The target was the dual specificity protein phosphatase-like protein from Tepidiforma.

Target sequence: MLEDSSLEHLPPVLRPRASLVLPGGAIPYIHTSIWMGGAHTLQGETIHPAAISASWLVDCAGEMPGTYRAAAAAHLSCVFADLEARFLPSRHILPVVDRLTEAVIDPGAAPPAVYIMCSHGMNRSGLVTGLLLRRLGFAADEAIARIRAARRGALSNDSFVDLIRRA

Starting minibinder: MSEKEKKKLKGFNSFEEFQNAIRAFRVLLYLYRKKKKKKFEKLLKNLKEMVKIFEIVVKAKGGDKESKEFFKIMKEMLKILEKLEKLME

Computed backbone of the complex, before any changes:
Amino acid sequence: MLEDSSLEHLPPVLRPRASLVLPGGAIPYIHTSIWMGGAHTLQGETIHPAAISASWLVDCAGEMPGTYRAAAAAHLSCVFADLEARFLPSRHILPVVDRLTEAVIDPGAAPPAVYIMCSHGMNRSGLVTGLLLRRLGFAADEAIARIRAARRGALSNDSFVDLIRRA
Amino acid sequence: MSEKEKKKLKGFNSFEEFQNAIRAFRVLLYLYRKKKKKKFEKLLKNLKEMVKIFEIVVKAKGGDKESKEFFKIMKEMLKILEKLEKLME
Repeated sequence: MLEDSSLEHLPPVLRPRASLVLPGGAIPYIHTSIWMGGAHTLQGETIHPAAISASWLVDCAGEMPGTYRAAAAAHLSCVFADLEARFLPSRHILPVVDRLTEAVIDPGAAPPAVYIMCSHGMNRSGLVTGLLLRRLGFAADEAIARIRAARRGALSNDSFVDLIRRA
Repeated sequence: MSEKEKKKLKGFNSFEEFQNAIRAFRVLLYLYRKKKKKKFEKLLKNLKEMVKIFEIVVKAKGGDKESKEFFKIMKEMLKILEKLEKLME
């Protein structure tokens, strides 16, 4: 019998990874751990499919493997390009941020974790994470600093940083 | 002092908890604007508990002047939010 597990395993370089931005409960009214990462990165902790089963997945690049999308308790597609903010489909991004905000503050509905993912876990996932932190009451500089502390090189897109500041 | 209150005393930082109250206040204003009455009520209840615990822990630690001022500001925040809650009825 073939070891079919090798066909289901991604090579390490293709395994999605994430970094913890805010532990659930660190802020008393935020019940969800907020993770940020990428499908194609070596920075962060490997996300195993079993770890995501109770979690929400926010897919900012459309690059999360099908096994992760199938396993997550919710999959929220929020695909956009890592370009200047004037090209962003904000009408698609902001409703996702609002839905996340309302979920993570509700102790009866909050998932244990949300994974906000793009390709490399730097700019697109950083924008959505930053907007979420602003909606959760964080000042702009604090939101940006937490994201940059969690992932080296995050928020290098100045246009996205400006959007977090204006939120 | 309850076990919950004893755990809160360990690691307590009054400035950080004051900032948490400010953050909660901002979220409550967002929920008010979006007319999310049920979620507003739930979060306001949580903030009231946070302020109650803040007072207990500050008194247990000797009640320094800065922490007492933070508590007074938190109480004013709650008054504002209770007026907003009535406007949502």

All structures and binding outcomes below are computed predictions, and none comes from an experiment.

## Step 1: F12Y and N46V

With F12Y and N46V, the binder ranked better, and the pair entered the working design. In the binder's third helix, N46 had only grazed the target's P28, Y29 and H31, whereas valine rested against Y29. Loop position 12 made no lasting contact either way. A nonpolar side chain beside the aromatic ring may have helped, though neither swap was tested alone.

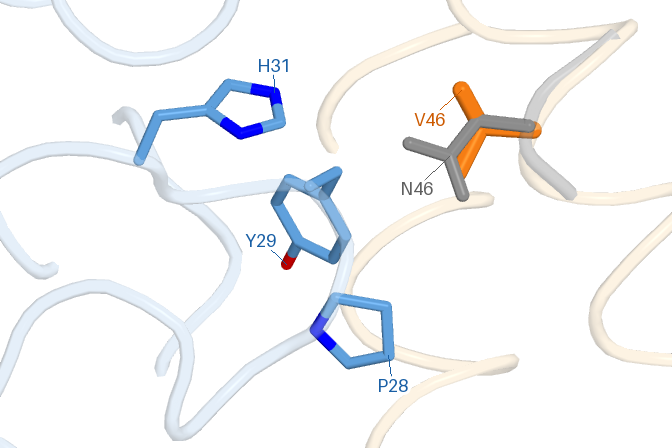
N46V near the target's P28, Y29 and H31, with the old side chain gray, the new one orange and target residues blue. These views use one predicted model apiece and draw its polar contacts as dashes; the text counts only contacts that most of the models share.

## Step 2: R26P and K36R

R26P with K36R ranked far worse than the working design. R26, in the binder's second helix, had lain against the target's G137 and hydrogen-bonded to its backbone. Proline lost that bond and may also have strained the helix. In the binder's loop, R36 kept lysine's salt bridge to the target's E102.

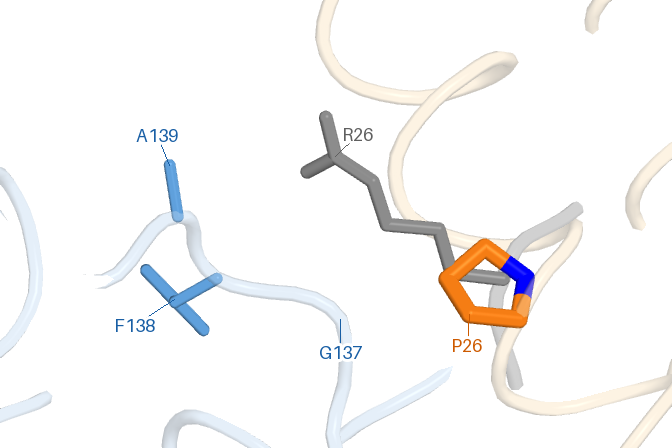
R26P beside the target's G137, F138 and A139.

## Step 3: R33K and K42Y

The variant carrying R33K and K42Y outperformed the working design in silico and replaced it. R33 had sat near the target's R135, a like charge, while K33 stayed clear. In the third helix, K42 had hardly reached the target's D106, but tyrosine lay across I105, D106 and P107. The binder's V27, Y30 and K39 also gained contacts, although L31 eased away from the target's I105. Less repulsion and better coverage of that loop could both have contributed.

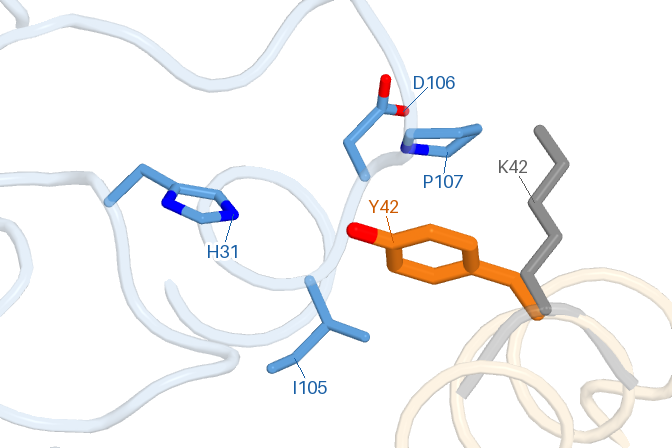
K42Y with the target's H31, I105, D106 and P107.

## Step 4: E17L and Y42M

E17L and Y42M made the binder less likely to bind, by the model, and were dropped. E17 had brushed the target's P28, and leucine found no steady partner. Methionine touched the same residues as Y42, so the direct contacts explained little. Elsewhere, the binder's K34 lost its salt bridge to the target's D98.

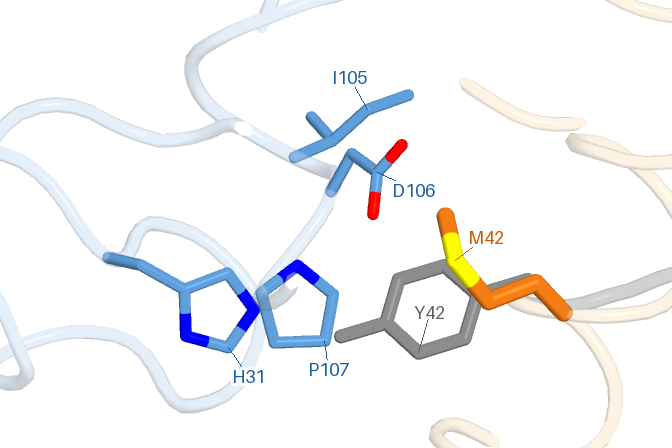
Y42M with the target's H31, I105, D106 and P107.

## Step 5: N20K and R26K

Swapping in N20K and R26K gave a design that ranked far worse. N20 had rested on the target's P28, while lysine only skimmed A26 and Y29. The binder's K26 still met the target's G137, but lacked the backbone hydrogen bond and came near the positive R134. Charge alone apparently could not replace arginine's hydrogen-bonding group.

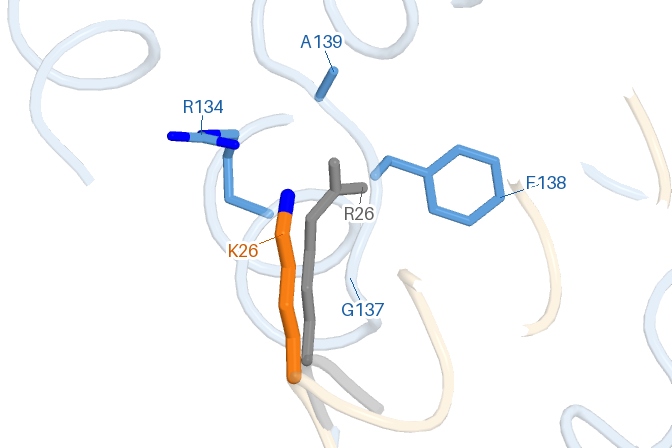
R26K near the target's R134, G137, F138 and A139.

## Step 6: E17R and K39T

E17R plus K39T underperformed badly in silico. R17 made no stable contact. K39, in the third helix, had hydrogen-bonded to the backbone of the target's E102 and I105 and formed a salt bridge with D106. Short, uncharged threonine kept only nonpolar contact with I105, and the binder's Y42 slipped off I105 and D106. Those losses seemed the likelier cause.

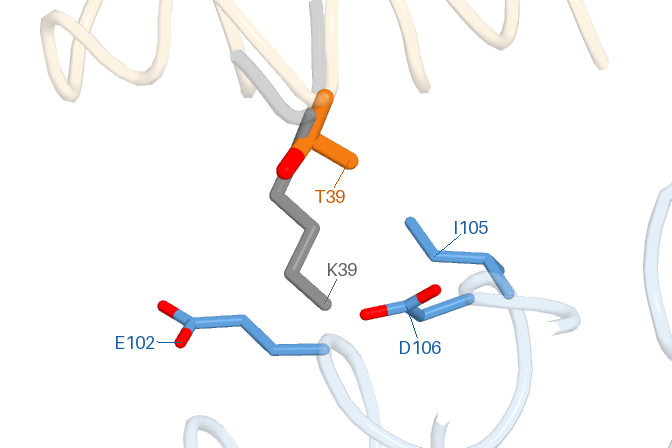
K39T beside the target's E102, I105 and D106.

## Step 7: R23Q and K39T

By the model, R23Q with K39T was much less likely to bind. R23, in the second helix, had spanned the target's I27, Y29, G137 and F138 and paired with E142. Glutamine reached only Y29 and G137. It escaped the like charge of the target's R146 but gave up the salt bridge. T39 again lost lysine's polar contacts, so the cost could not be divided between the swaps.

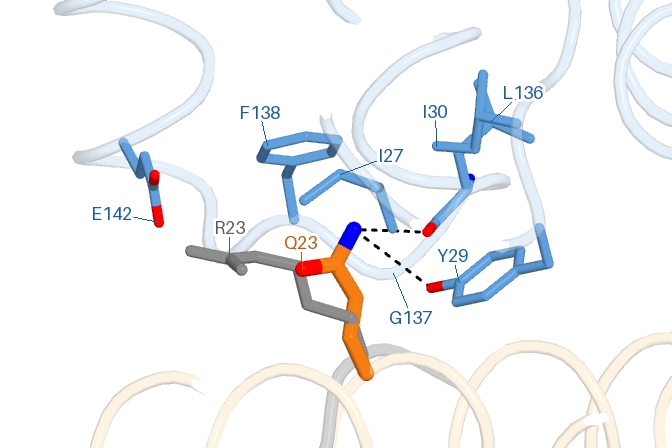
R23Q among the target's I27, Y29, I30, L136, G137, F138 and E142.

## Step 8: R26A and Y42F

The combination of R26A and Y42F ranked far worse. Alanine could not supply the hydrogen bond to the target's G137. Phenylalanine held on to the target's P107 but left I105 and D106, and the binder's K39 lost its backbone hydrogen bonds. Tyrosine's hydroxyl may have helped seat the ring, although R26A clouded that reading.

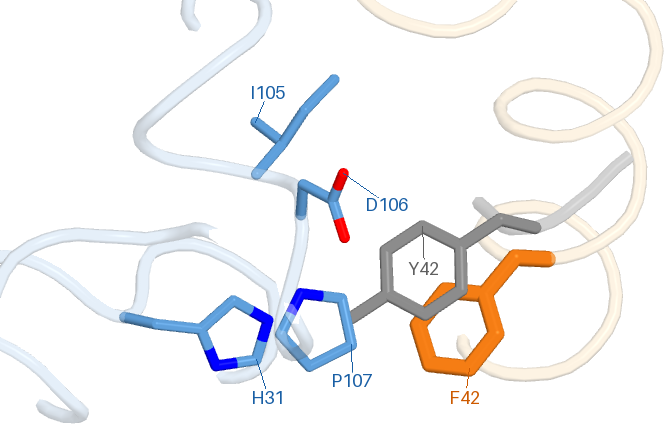
Y42F with the target's H31, I105, D106 and P107.

## Step 9: L31I and K36R

L31I and K36R together underperformed by a wide margin in silico. Isoleucine, in the second helix, met the target's I105 more fully than leucine had. R36 kept the salt bridge to the target's E102 but not lysine's close packing. The binder's N20, R23 and V27 lost contact with the target's P28, Y29 and I105, respectively, suggesting that these conservative swaps had shifted the helix.

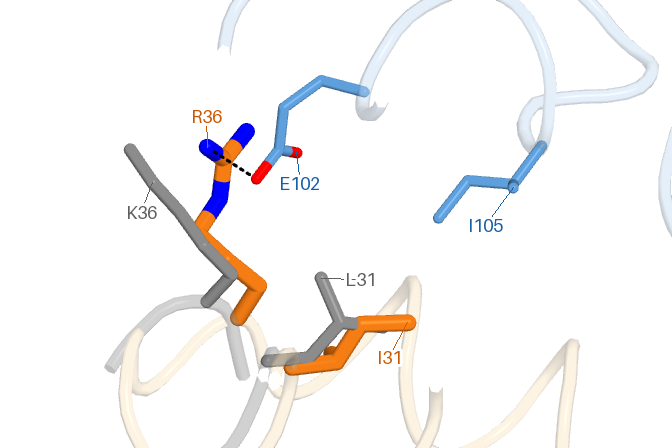
K36R and L31I near the target's E102 and I105.

## Step 10: A24S and V46A

After A24S and V46A, the design ranked far worse. A24 had tucked against the target's Y29, with a hydrogen bond from its own backbone, and serine also touched and hydrogen-bonded to Y29. A46 met that ring too, where valine's contact in the working design was faint. However, the binder's R23 and V27 both came away from Y29, so the fit around it may have been disturbed.

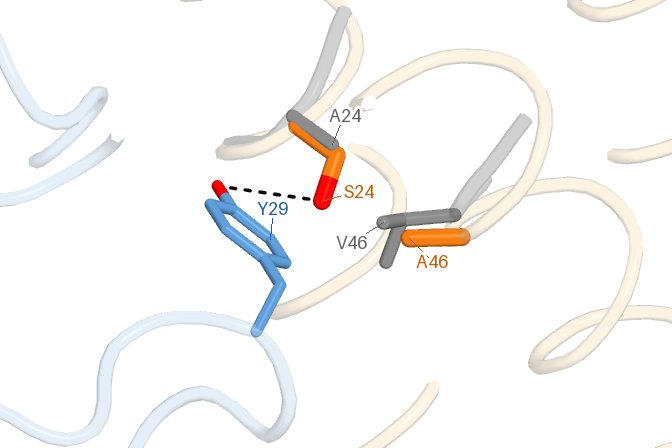
A24S and V46A around the target's Y29.

## Step 11: N20Y and R23G

N20Y combined with R23G left the binder far less likely to bind, by the model. Tyrosine lay against the target's I27 instead of P28. Glycine gave up arginine's broad contact and its salt bridge to the target's E142, and may have loosened the helix. The binder's R26 also lost its hold on the target's G137.

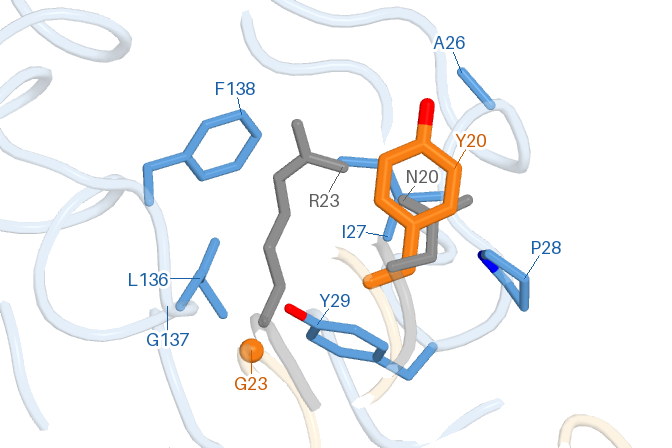
R23G and N20Y near the target's A26, I27, P28, Y29, L136, G137 and F138.

## Step 12: K36E and L43Y

In silico, K36E with L43Y underperformed heavily. Glutamate turned the salt bridge with the target's E102 into a meeting of like charges. In the third helix, tyrosine kept leucine's contact with the target's Y29, reached I105 and hydrogen-bonded to its backbone, but the binder's R23 and V27 left Y29. Repulsion, crowding or both may have outweighed the new bond.

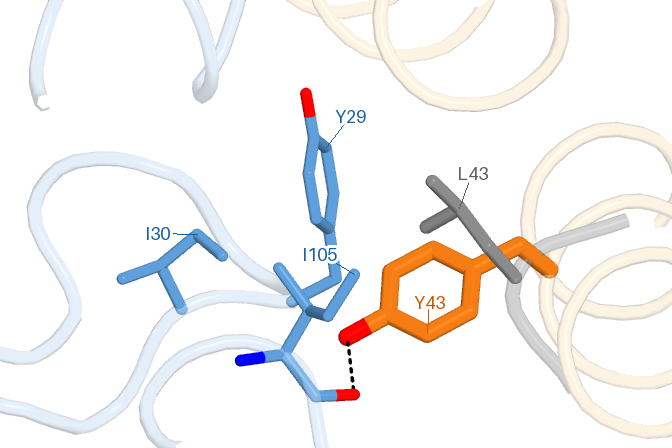
L43Y beside the target's Y29, I30 and I105.

## Step 13: R26F and Y42T

The R26F and Y42T variant ranked worse. Phenylalanine made no lasting contact where arginine had bonded to the target's G137. Threonine reached only P107 on the target, and the binder's K39 lost its backbone hydrogen bonds. The contacts did not explain why this drop was milder than in step 8.

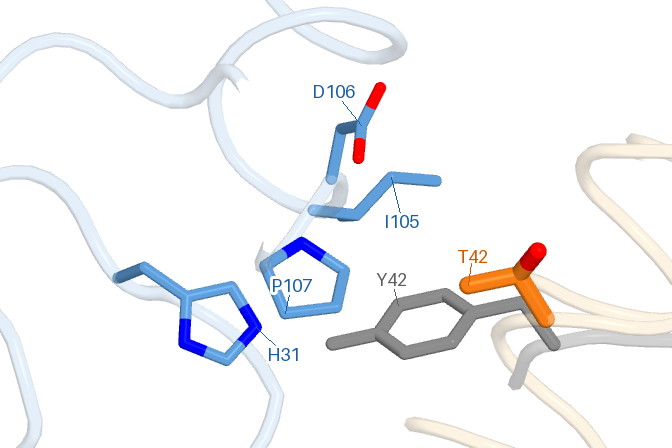
Y42T with the target's H31, I105, D106 and P107.

## Step 14: N20R and Y42F

With N20R and Y42F, the design was much less likely to bind, by the model. The working design had N20 on the target's P28 and Y42 across I105 to P107. The variant could not be placed reliably on the target, so no new contacts could be read.

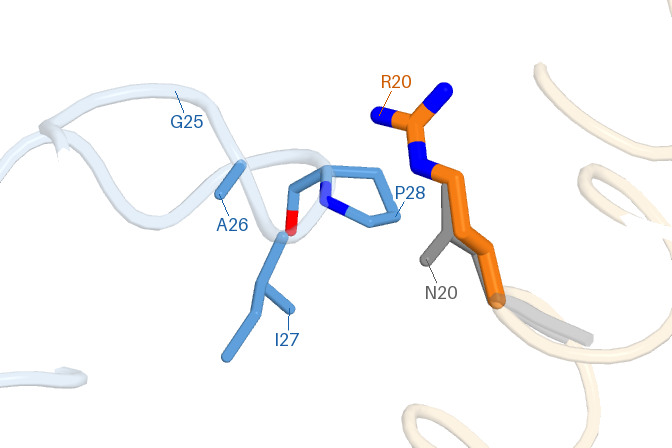
N20R near the target's G25, A26, I27 and P28.

## Step 15: N20V and K39Y

N20V alongside K39Y ranked far worse. The swaps replaced the asparagine at the target's P28 and the lysine linking its E102, I105 and D106. Tyrosine could not have formed lysine's salt bridge, but the predicted binding arrangement was too uncertain to establish a cause.

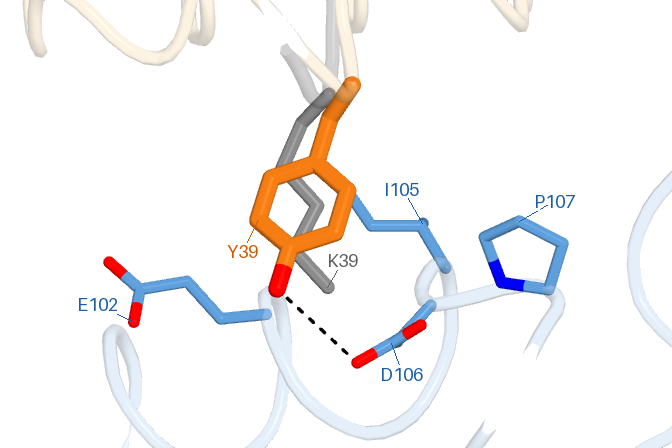
K39Y near the target's E102, I105, D106 and P107.

## The final design

The best design came from step 3 and carried F12Y, R33K, K42Y and N46V. It ranked far better than the start, with a confidently predicted interface.

Final sequence: MSEKEKKKLKGYNSFEEFQNAIRAFRVLLYLYKKKKKKKFEYLLKVLKEMVKIFEIVVKAKGGDKESKEFFKIMKEMLKILEKLEKLME

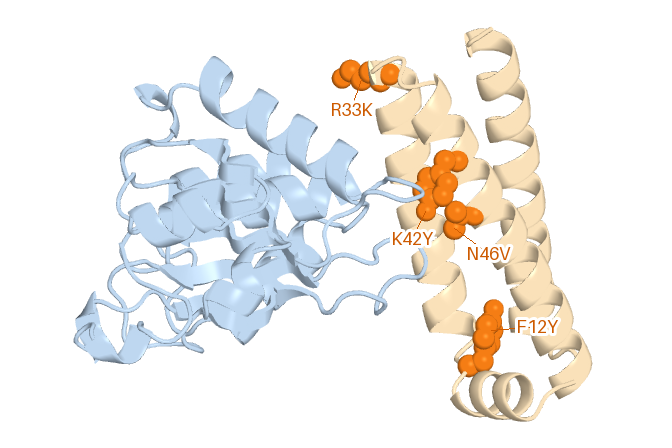
The final complex, with the target pale blue, the binder pale orange and the side chains that differ from the start as orange spheres.

## What the target wants

Because swaps came in pairs, preferences at single positions remain inferences. Around the target's P28 and Y29, the predictions favored asparagine at binder position 20 and nonpolar side chains: a small A24, with V27, L43 and M50, and V46 at the edge. Near the target's G137 and E142, they favored arginines, with R23 supplying broad contact and a salt bridge, and R26 a backbone hydrogen bond.

The target's acidic D98, E102 and D106 were best matched by the binder's K34, K36 and K39, with Y30 hydrogen-bonding to D98. Tyrosine at binder position 42 suited the target's loop from I105 to P107, and lysine at 33 avoided its R135.

The predictions disfavored designs that replaced the binder's N20, R23, R26, K39 or Y42, put arginine or glutamate at 36, or placed proline or glycine in the second helix. New contacts at 31 or 43 did not rescue designs that loosened the fit around the target's Y29.